The site on this putative acyl carrier protein from Clostridium perfringens is largely helical and mixes hydrophobic side chains with exposed carboxylates. A binder must cover the former without leaving the latter stripped of water and unpaired.

Target sequence: MNSDIMKRVINILSNNERFKSSEVNYDLNLIKDLGFDSLDIMKFIVELEDEFNIMFEPEELEYENIINIKNLCDLINSKII

Starting antibody Fv: VH: QVQLVQSGAEVKKPGSSVKVSCKASGGKYALLAVSWVRQAPGQGLEWMGWILRIFGVINYAQKFQGRVIITADESSNTAYMELNSLKSEDTAVYYCAKPPLTGRMRLRELLLSGMEIWGQGTMVTVSS VL: DIVLTQTPLSLPVSLGDQASISCRSSQSLLDSNGITSLHWYLQKPGQSPKLLIYKVSNRASGVPDRFSGSGSGTDFTLKISRVEAEDLGVYFCSQTGIDPPGTFGAGTKLELK

Predicted complex (target, then binder):
Amino acid sequence: MNSDIMKRVINILSNNERFKSSEVNYDLNLIKDLGFDSLDIMKFIVELEDEFNIMFEPEELEYENIINIKNLCDLINSKII
Amino acid sequence: QVQLVQSGAEVKKPGSSVKVSCKASGGKYALLAVSWVRQAPGQGLEWMGWILRIFGVINYAQKFQGRVIITADESSNTAYMELNSLKSEDTAVYYCAKPPLTGRMRLRELLLSGMEIWGQGTMVTVSS
Amino acid sequence: DIVLTQTPLSLPVSLGDQASISCRSSQSLLDSNGITSLHWYLQKPGQSPKLLIYKVSNRASGVPDRFSGSGSGTDFTLKISRVEAEDLGVYFCSQTGIDPPGTFGAGTKLELK
């Protein structure tokens, strides 16, 4: 796990008007813990593509890959490398 | 090139509902992003909403919030728009439209693209 | 919602004329990534709209080079250098949004004098 990736992801989450960054951890679930609806998730993904200069494939945006912060950071890491 | 084929014209009574289909030719992601636009006779274009099939992300124009339901069925490669509680002012041609899938692009680019591919339109007439 | 105001609403021309259509947005369409998602469509009678220009100035596939788009911020223009009979119809500007969804201008009818 690249700690720089996790820090940058958390920074993006902290800018979300529905989210405060004080309790983010690797086991965080965007829906269950943060109450994101599907539009919130899409806006977040858009911001991640911009931040990391990457393009997600549609199959990579399956629910299990993106709702958990650890899995999302692992996915981002695989796209950079 | 992807084609969008819509269901046929419908005549409806006030208070009823209509469900328009939009079937895409092409692969699993041909309907990745679909917008619905309507046009009353002699009038301009009016954006109703869009769906991105990833997690079923849907966003409705405020005017239609609460009356419109946009869905998609992956197995049939078909998008749907349902408009409830029809009134005479809902008489219009209803279009589905999508951005081009020209190579890989970021979601921002996809979602902000112009609508290059349009269905043929579905006339819905609401009269008593 | 972002309001797009088109002028004129009707534009009578002779074939061979230059035509110019204005689209003004109620707020800047320049996003934080330096991109402006302002598009132009032509709709001929009985047909679906056809994309002409995307992102201010890019011609869509198959669109003749007599069509050009320009502008920035809130003010945008579509120009036709030499109007041909096939160019007659209603022109719409549009801005695309993620949340809320996009909007259209009211349209400009390009018609013969």

Numbering is sequential along each chain, and binder residues are labelled heavy or light. All structures and outcomes are computed, and none has been tested by experiment.

At the start, heavy CDR-H2 covers target S38, L39, I41, M42, L61, Y63 and I66, while CDR-H1 rests on target P58. CDR-H3 lies along the helix from target M42 to D50, and light D99 pairs with target K43. Each variant is built on the current lead, initially the starting design, and its replacements are kept only if it improves on that lead.

## Variant 1: heavy L111F

Heavy L111, in CDR-H3, lies against target M42. Predicted binding strength for the L111F variant is lower than for the current lead. Phenylalanine keeps the M42 contact, while heavy R106 trades its packing against target N53 for M55. The larger ring may disturb the loop without gaining a new partner.

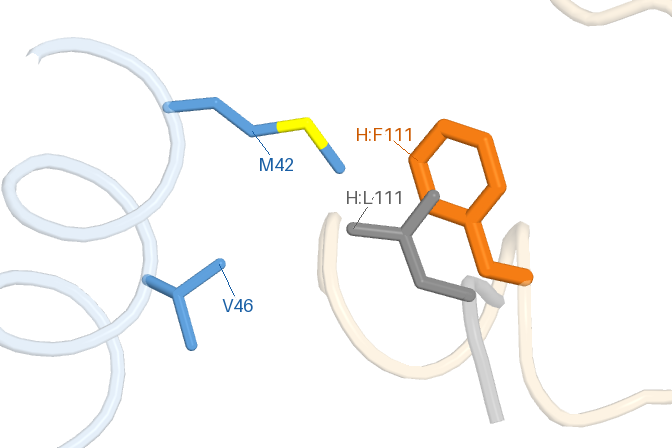
Heavy L111F beside target M42 and V46, with the old side chain gray, the new one orange and target residues blue. Here and below, any dashes link polar atoms that lie close in one sampled model; a bond that most other predictions lack is treated as absent in the text.

## Variant 2: heavy R106M

Heavy R106, in CDR-H3, lies along target E49 and N53, hydrogen-bonds to N53 and forms a salt bridge with D50. R106M is predicted to destabilize the complex greatly. No reliable binding geometry emerges. Methionine is long and flexible but neutral, so it probably leaves this acidic patch unsatisfied.

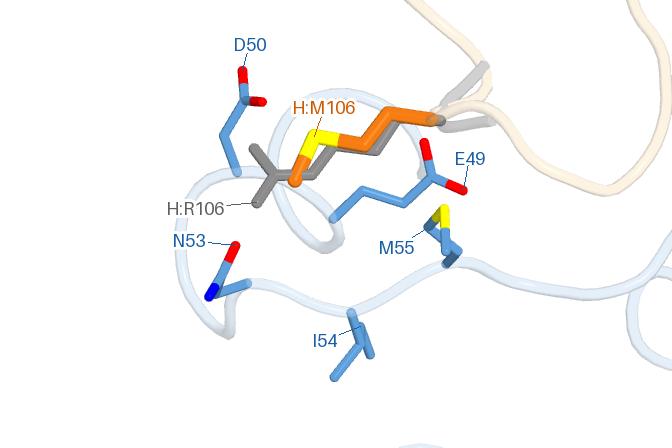
Heavy R106M with target E49, D50, N53, I54 and M55.

## Variant 3: heavy G56I and L111F

Heavy G56, in CDR-H2, grazes target S38, and heavy L111 contacts target M42. The doubly replaced form is expected to perform worse than the current lead. Both contacts persist, and heavy R106 again reaches target M55. L111F is unfavorable alone, so G56I evidently fails to rescue it, although its own effect is unresolved.

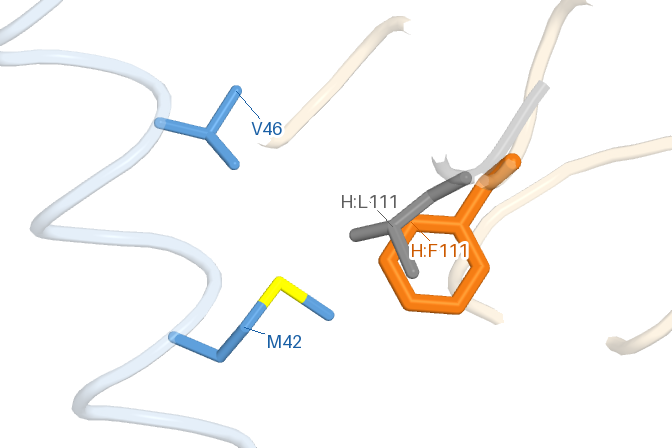
Heavy L111F with target M42 and V46.

## Variant 4: heavy N59D

Heavy N59, in CDR-H2, makes marginal contact with target L39. With N59D, the binder's predicted engagement is impaired. The complex cannot be placed with confidence. Aspartate has nearly the same shape as asparagine, which suggests that negative charge is unwelcome beside a leucine on an acidic target.

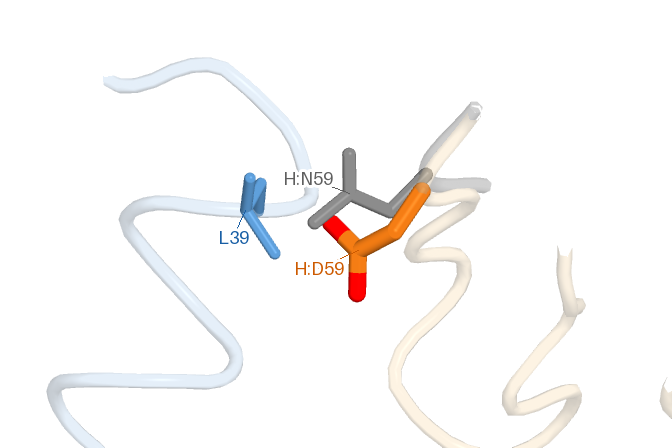
Heavy N59D near target L39, with the variant superposed on the earlier design's pose.

## Variant 5: heavy R106N

Heavy R106 pairs with target D50 and contacts E49 and N53. Computed binding strength for R106N is far lower than for the current lead. The binding geometry is again uncertain. Asparagine can donate hydrogen bonds, but it is short and uncharged, so polarity alone seems insufficient.

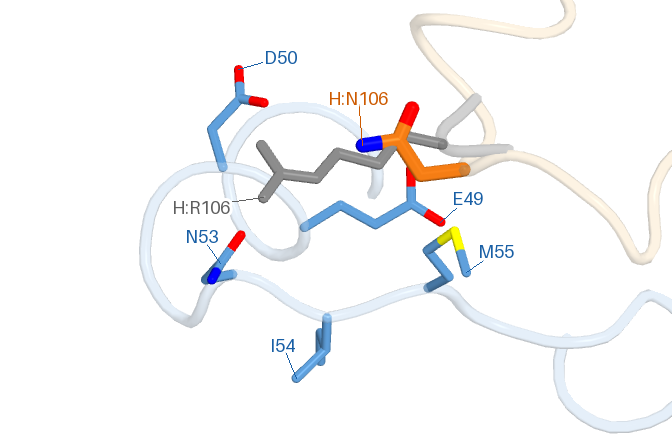
Heavy R106N with target E49, D50, N53, I54 and M55.

## Variant 6: heavy Y29F and R108G

Heavy Y29, in CDR-H1, rests on target P58, while heavy R108, in CDR-H3, covers target V46 and forms a salt bridge with D50. Together the replacements are predicted to destabilize the complex.

The binder shifts. Heavy F29 contacts target P58 and E59, and heavy G108 offers only a backbone hydrogen bond to target E49. Heavy V57 leaves target L39 and M42 for I31, and heavy L52 and I54 gain target S38 and E62, respectively. Loss of the salt bridge is a plausible cause, but neither replacement is isolated.

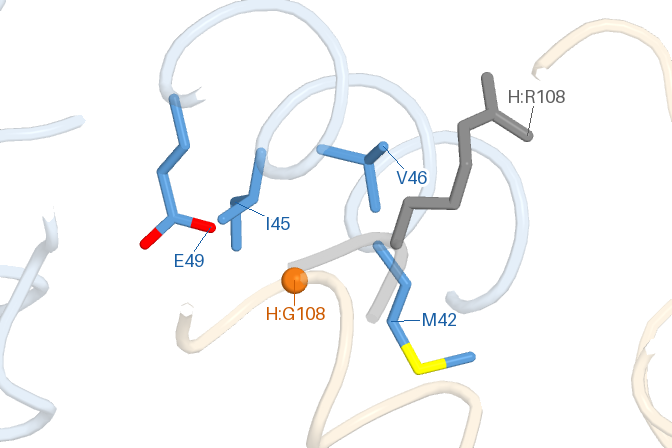
Heavy R108G with target M42, I45, V46 and E49, the old binder superposed on the new pose.

## Variant 7: heavy L101Y

Heavy L101, in CDR-H3, has no persistent target contact. The L101Y form is predicted to perform better than the current lead, and it becomes the new lead. Tyrosine just reaches target P58. Aromatic rings suit proline, but so faint a contact hardly explains the gain, and support for the loop's shape may contribute.

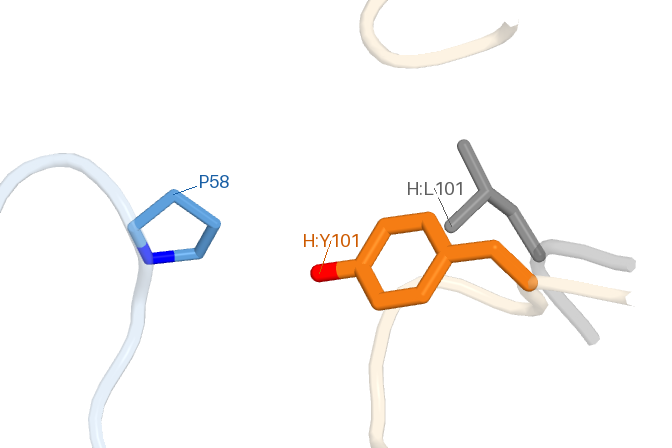
Heavy L101Y near target P58.

## Variant 8: heavy R106W

Heavy R106 supplies a salt bridge to target D50 and a hydrogen bond to N53. With R106W, engagement of the target is expected to be impaired. Tryptophan loses both polar interactions but spreads across target E49, N53, I54 and M55, while heavy N59 closes on target L39. The broad ring may partly offset the missing charge, since the penalty is milder than for methionine or asparagine.

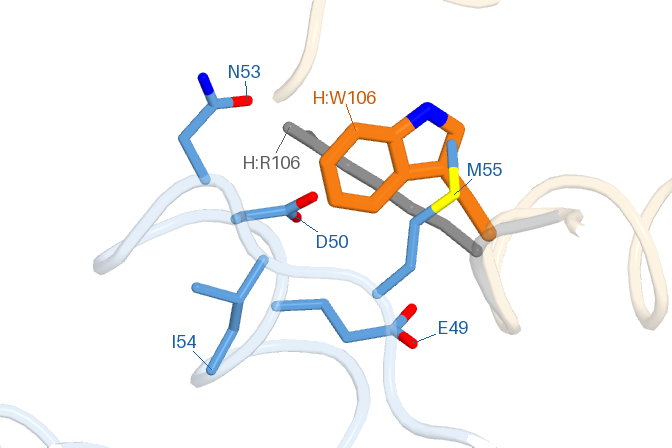
Heavy R106W with target E49, D50, N53, I54 and M55.

## Variant 9: heavy Y101H

Heavy Y101 brushes target P58. Modelled binding strength for Y101H is lower than for the current lead. Histidine, like the original leucine, makes no lasting target contact. The position may need the longer reach of tyrosine.

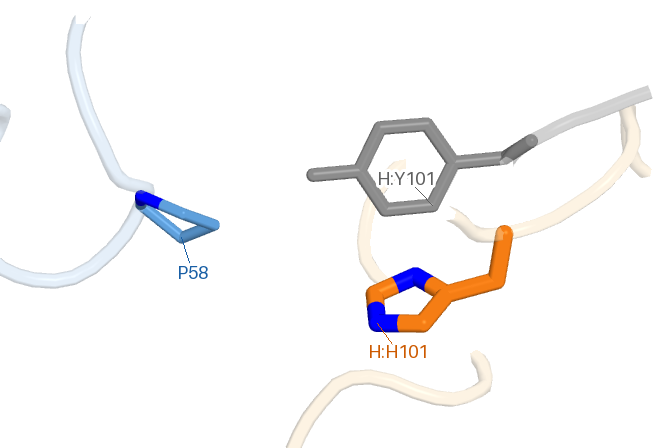
Heavy Y101H near target P58.

## Variant 10: heavy R104I

Heavy R104, in CDR-H3, lies against target M55; its initial salt bridge to target E57 is absent in the current lead. R104I is predicted to destabilize the complex. Isoleucine contacts both M55 and E57. It probably suits the glutamate poorly, substituting hydrocarbon for a nearby positive charge.

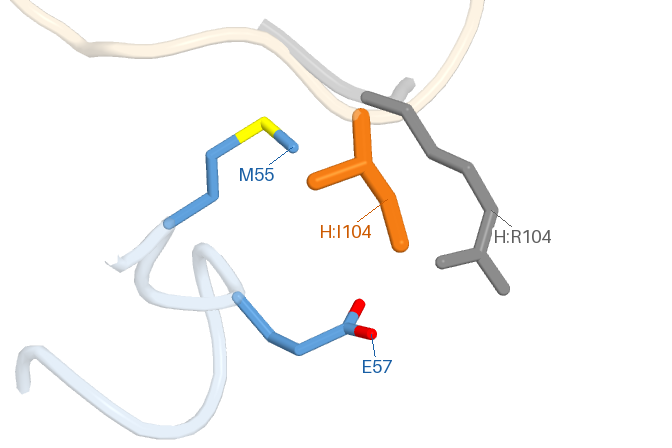
Heavy R104I with target M55 and E57.

## Variant 11: heavy N59T and light N33V

Heavy N59 skims target L39, and light N33, in CDR-L1, hydrogen-bonds to target D50. This form is expected to perform on a par with the current lead, which is retained. Neither new residue holds a target contact, while heavy L52 gains target M42. The light-chain hydrogen bond appears dispensable, although compensation between the replacements is possible.

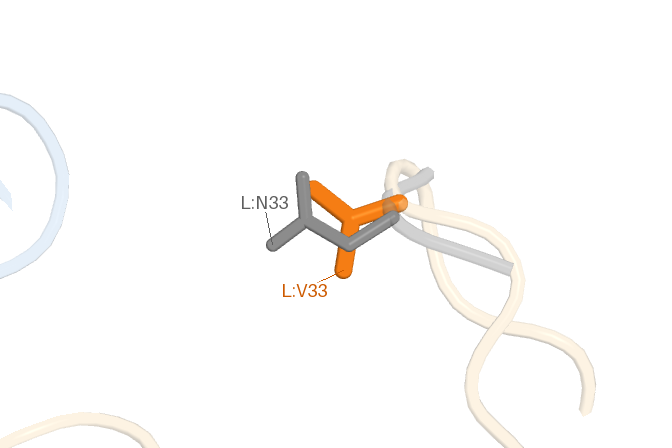
Light N33V, with the old binder superposed on the new pose and no target residue near enough to draw.

## Variant 12: heavy L107F

Heavy L107, in CDR-H3, sits against target I45 and V46 and makes a backbone hydrogen bond to E49. With L107F, predicted engagement is severely impaired.

Phenylalanine keeps that bond and I45, but leaves V46 for target M42 and L61. Heavy F55 loses target L61, heavy Y29 loses a hydrogen bond to target E59, and heavy R106 no longer lies along target N53. The ring seems to crowd its neighbors out of place.

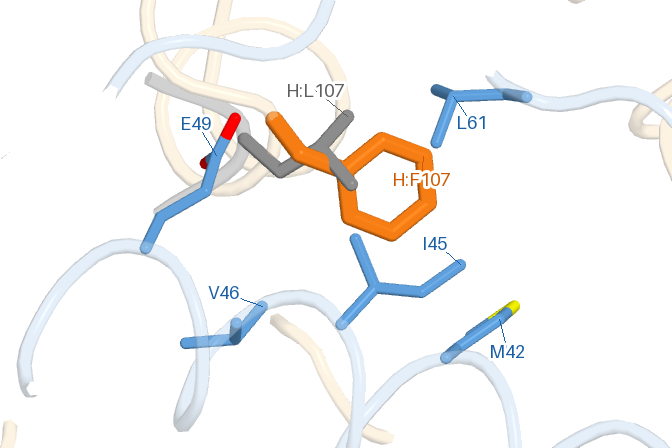
Heavy L107F with target M42, I45, V46, E49 and L61.

## Variant 13: heavy L107Y and R108E

Heavy L107 contacts target I45, V46 and E49, and heavy R108 contacts target V46 and pairs with D50. Predicted binding strength for this variant is far lower than for the current lead. No dependable pose is obtained. Tyrosine may repeat the crowding by phenylalanine, and glutamate would repel D50, but their contributions cannot be separated.

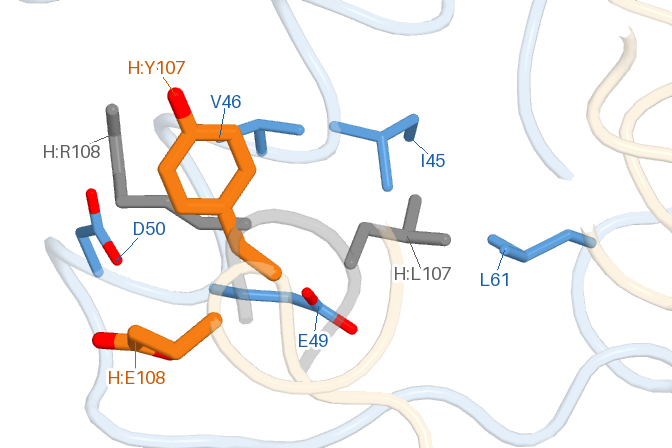
Heavy L107Y and R108E with target I45, V46, E49, D50 and L61, the variant superposed on the earlier design's pose.

## Variant 14: heavy F55I and V57I

In CDR-H2, heavy F55 contacts target I41, L61, Y63 and I66, and heavy V57 covers target S38, L39 and M42. The pair leaves predicted complex stability essentially unchanged and is not adopted.

Heavy I55 meets target I45 and L61, while heavy I57 keeps S38 and M42. Light P100 picks up target L39, light I98 moves from target M42 to K43, and heavy R106 hydrogen-bonds to the backbone of target I54. This hydrophobic surface apparently tolerates some repacking.

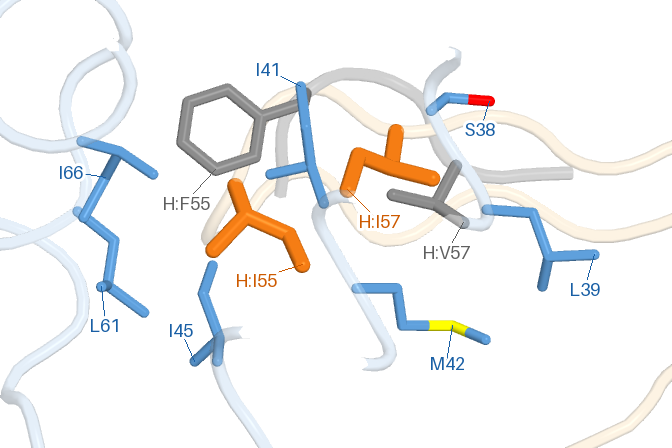
Heavy F55I and V57I with target S38, L39, I41, M42, I45, L61 and I66.

## Variant 15: heavy R108N

Heavy R108 lies over target V46 and pairs with D50. The R108N form is computed to perform far worse than the current lead. Its placement on the target is unreliable. Asparagine lacks arginine's length and charge, and both may matter, since every variant that removes this arginine does worse.

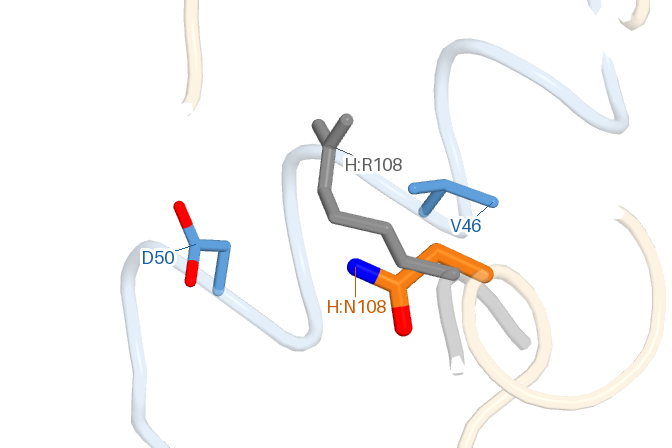
Heavy R108N with target V46 and D50.

## Variant 16: heavy F55L

Heavy F55 sits among target I41, L61, Y63 and I66. With F55L, predicted engagement is enhanced, and the replacement is carried forward. Leucine keeps I41, Y63 and I66, exchanges L61 for E62, and adds a backbone hydrogen bond to Y63. The smaller side chain may let the loop settle close enough for that bond, which is not seen with isoleucine in variant 14.

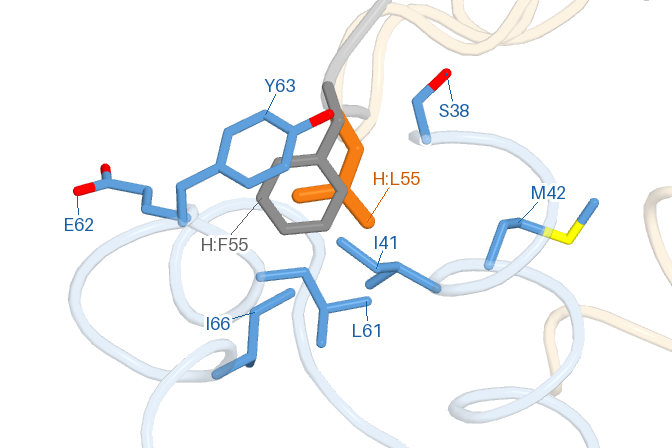
Heavy F55L with target S38, I41, M42, L61, E62, Y63 and I66.

## Variant 17: heavy R106N

In the current lead, heavy R106 contacts target E49, N53 and M55, with a salt bridge to D50 and a hydrogen bond to N53. Expected binding strength for R106N is far lower than for that lead. Asparagine retains only the E49 contact. The improvements elsewhere evidently cannot offset the loss of charge and reach.

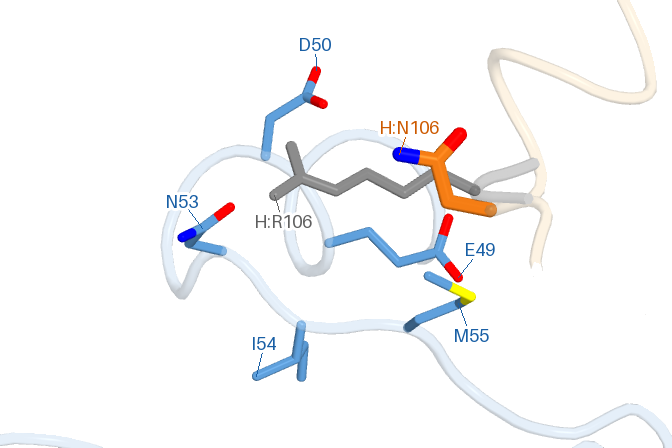
Heavy R106N with target E49, D50, N53, I54 and M55.

## Variant 18: heavy A33L and R106K

Heavy A33, in CDR-H1, makes no sustained target contact, while heavy R106 engages target E49, D50, N53 and M55. The replacements are predicted to stabilize the complex, and both are kept.

Heavy L33 also stays clear of the target. Heavy K106 gives up M55 but preserves the E49 and N53 contacts, the salt bridge and the hydrogen bond. Lysine thus appears to supply the necessary chemistry, but the contacts do not explain the gain, and neither replacement can be credited alone.

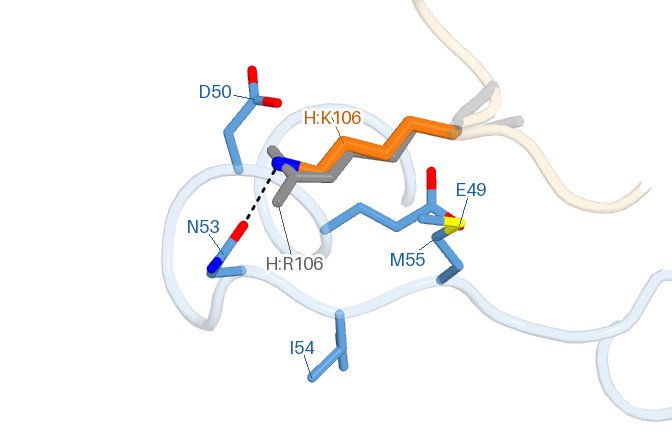
Heavy R106K with target E49, D50, N53, I54 and M55.

## The final design and what the target favors

Variant 18 is the best design overall, carrying heavy A33L, F55L, L101Y and R106K. It is predicted to bind far better than the starting design, with a confidently modelled interface.

Final sequence: VH: QVQLVQSGAEVKKPGSSVKVSCKASGGKYALLLVSWVRQAPGQGLEWMGWILRILGVINYAQKFQGRVIITADESSNTAYMELNSLKSEDTAVYYCAKPPYTGRMKLRELLLSGMEIWGQGTMVTVSS VL: DIVLTQTPLSLPVSLGDQASISCRSSQSLLDSNGITSLHWYLQKPGQSPKLLIYKVSNRASGVPDRFSGSGSGTDFTLKISRVEAEDLGVYFCSQTGIDPPGTFGAGTKLELK

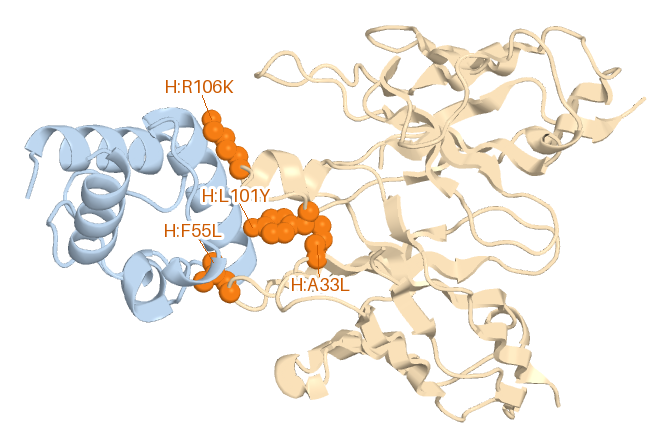
The final complex, with the target pale blue, the binder pale orange and side chains that differ from the start shown as orange spheres.

The predictions favor long, positively charged side chains facing target D50: lysine or arginine at heavy 106 and arginine at heavy 108. On the hydrophobic surface they favor leucine, at heavy 107 against target V46, at heavy 111 against M42, and at heavy 55 among I41, Y63 and I66. Tyrosine at heavy 101 and arginine at heavy 104 are preferred to the alternatives tried, although neither holds a firm contact in the final model.

Around this core, heavy V57 covers target S38, L39 and M42, and heavy Y29, L32 and I54 surround target P58. Salt bridges join heavy K28 to target E59 and light D99 to target K43. None of these binder positions is tested in isolation.

The predictions disfavor neutral residues at heavy 106 or 108, aromatic bulk at heavy 107 or 111, and added negative charge at heavy 59. Extra hydrophobic contact does not compensate when it costs a charge pair or displaces neighboring residues.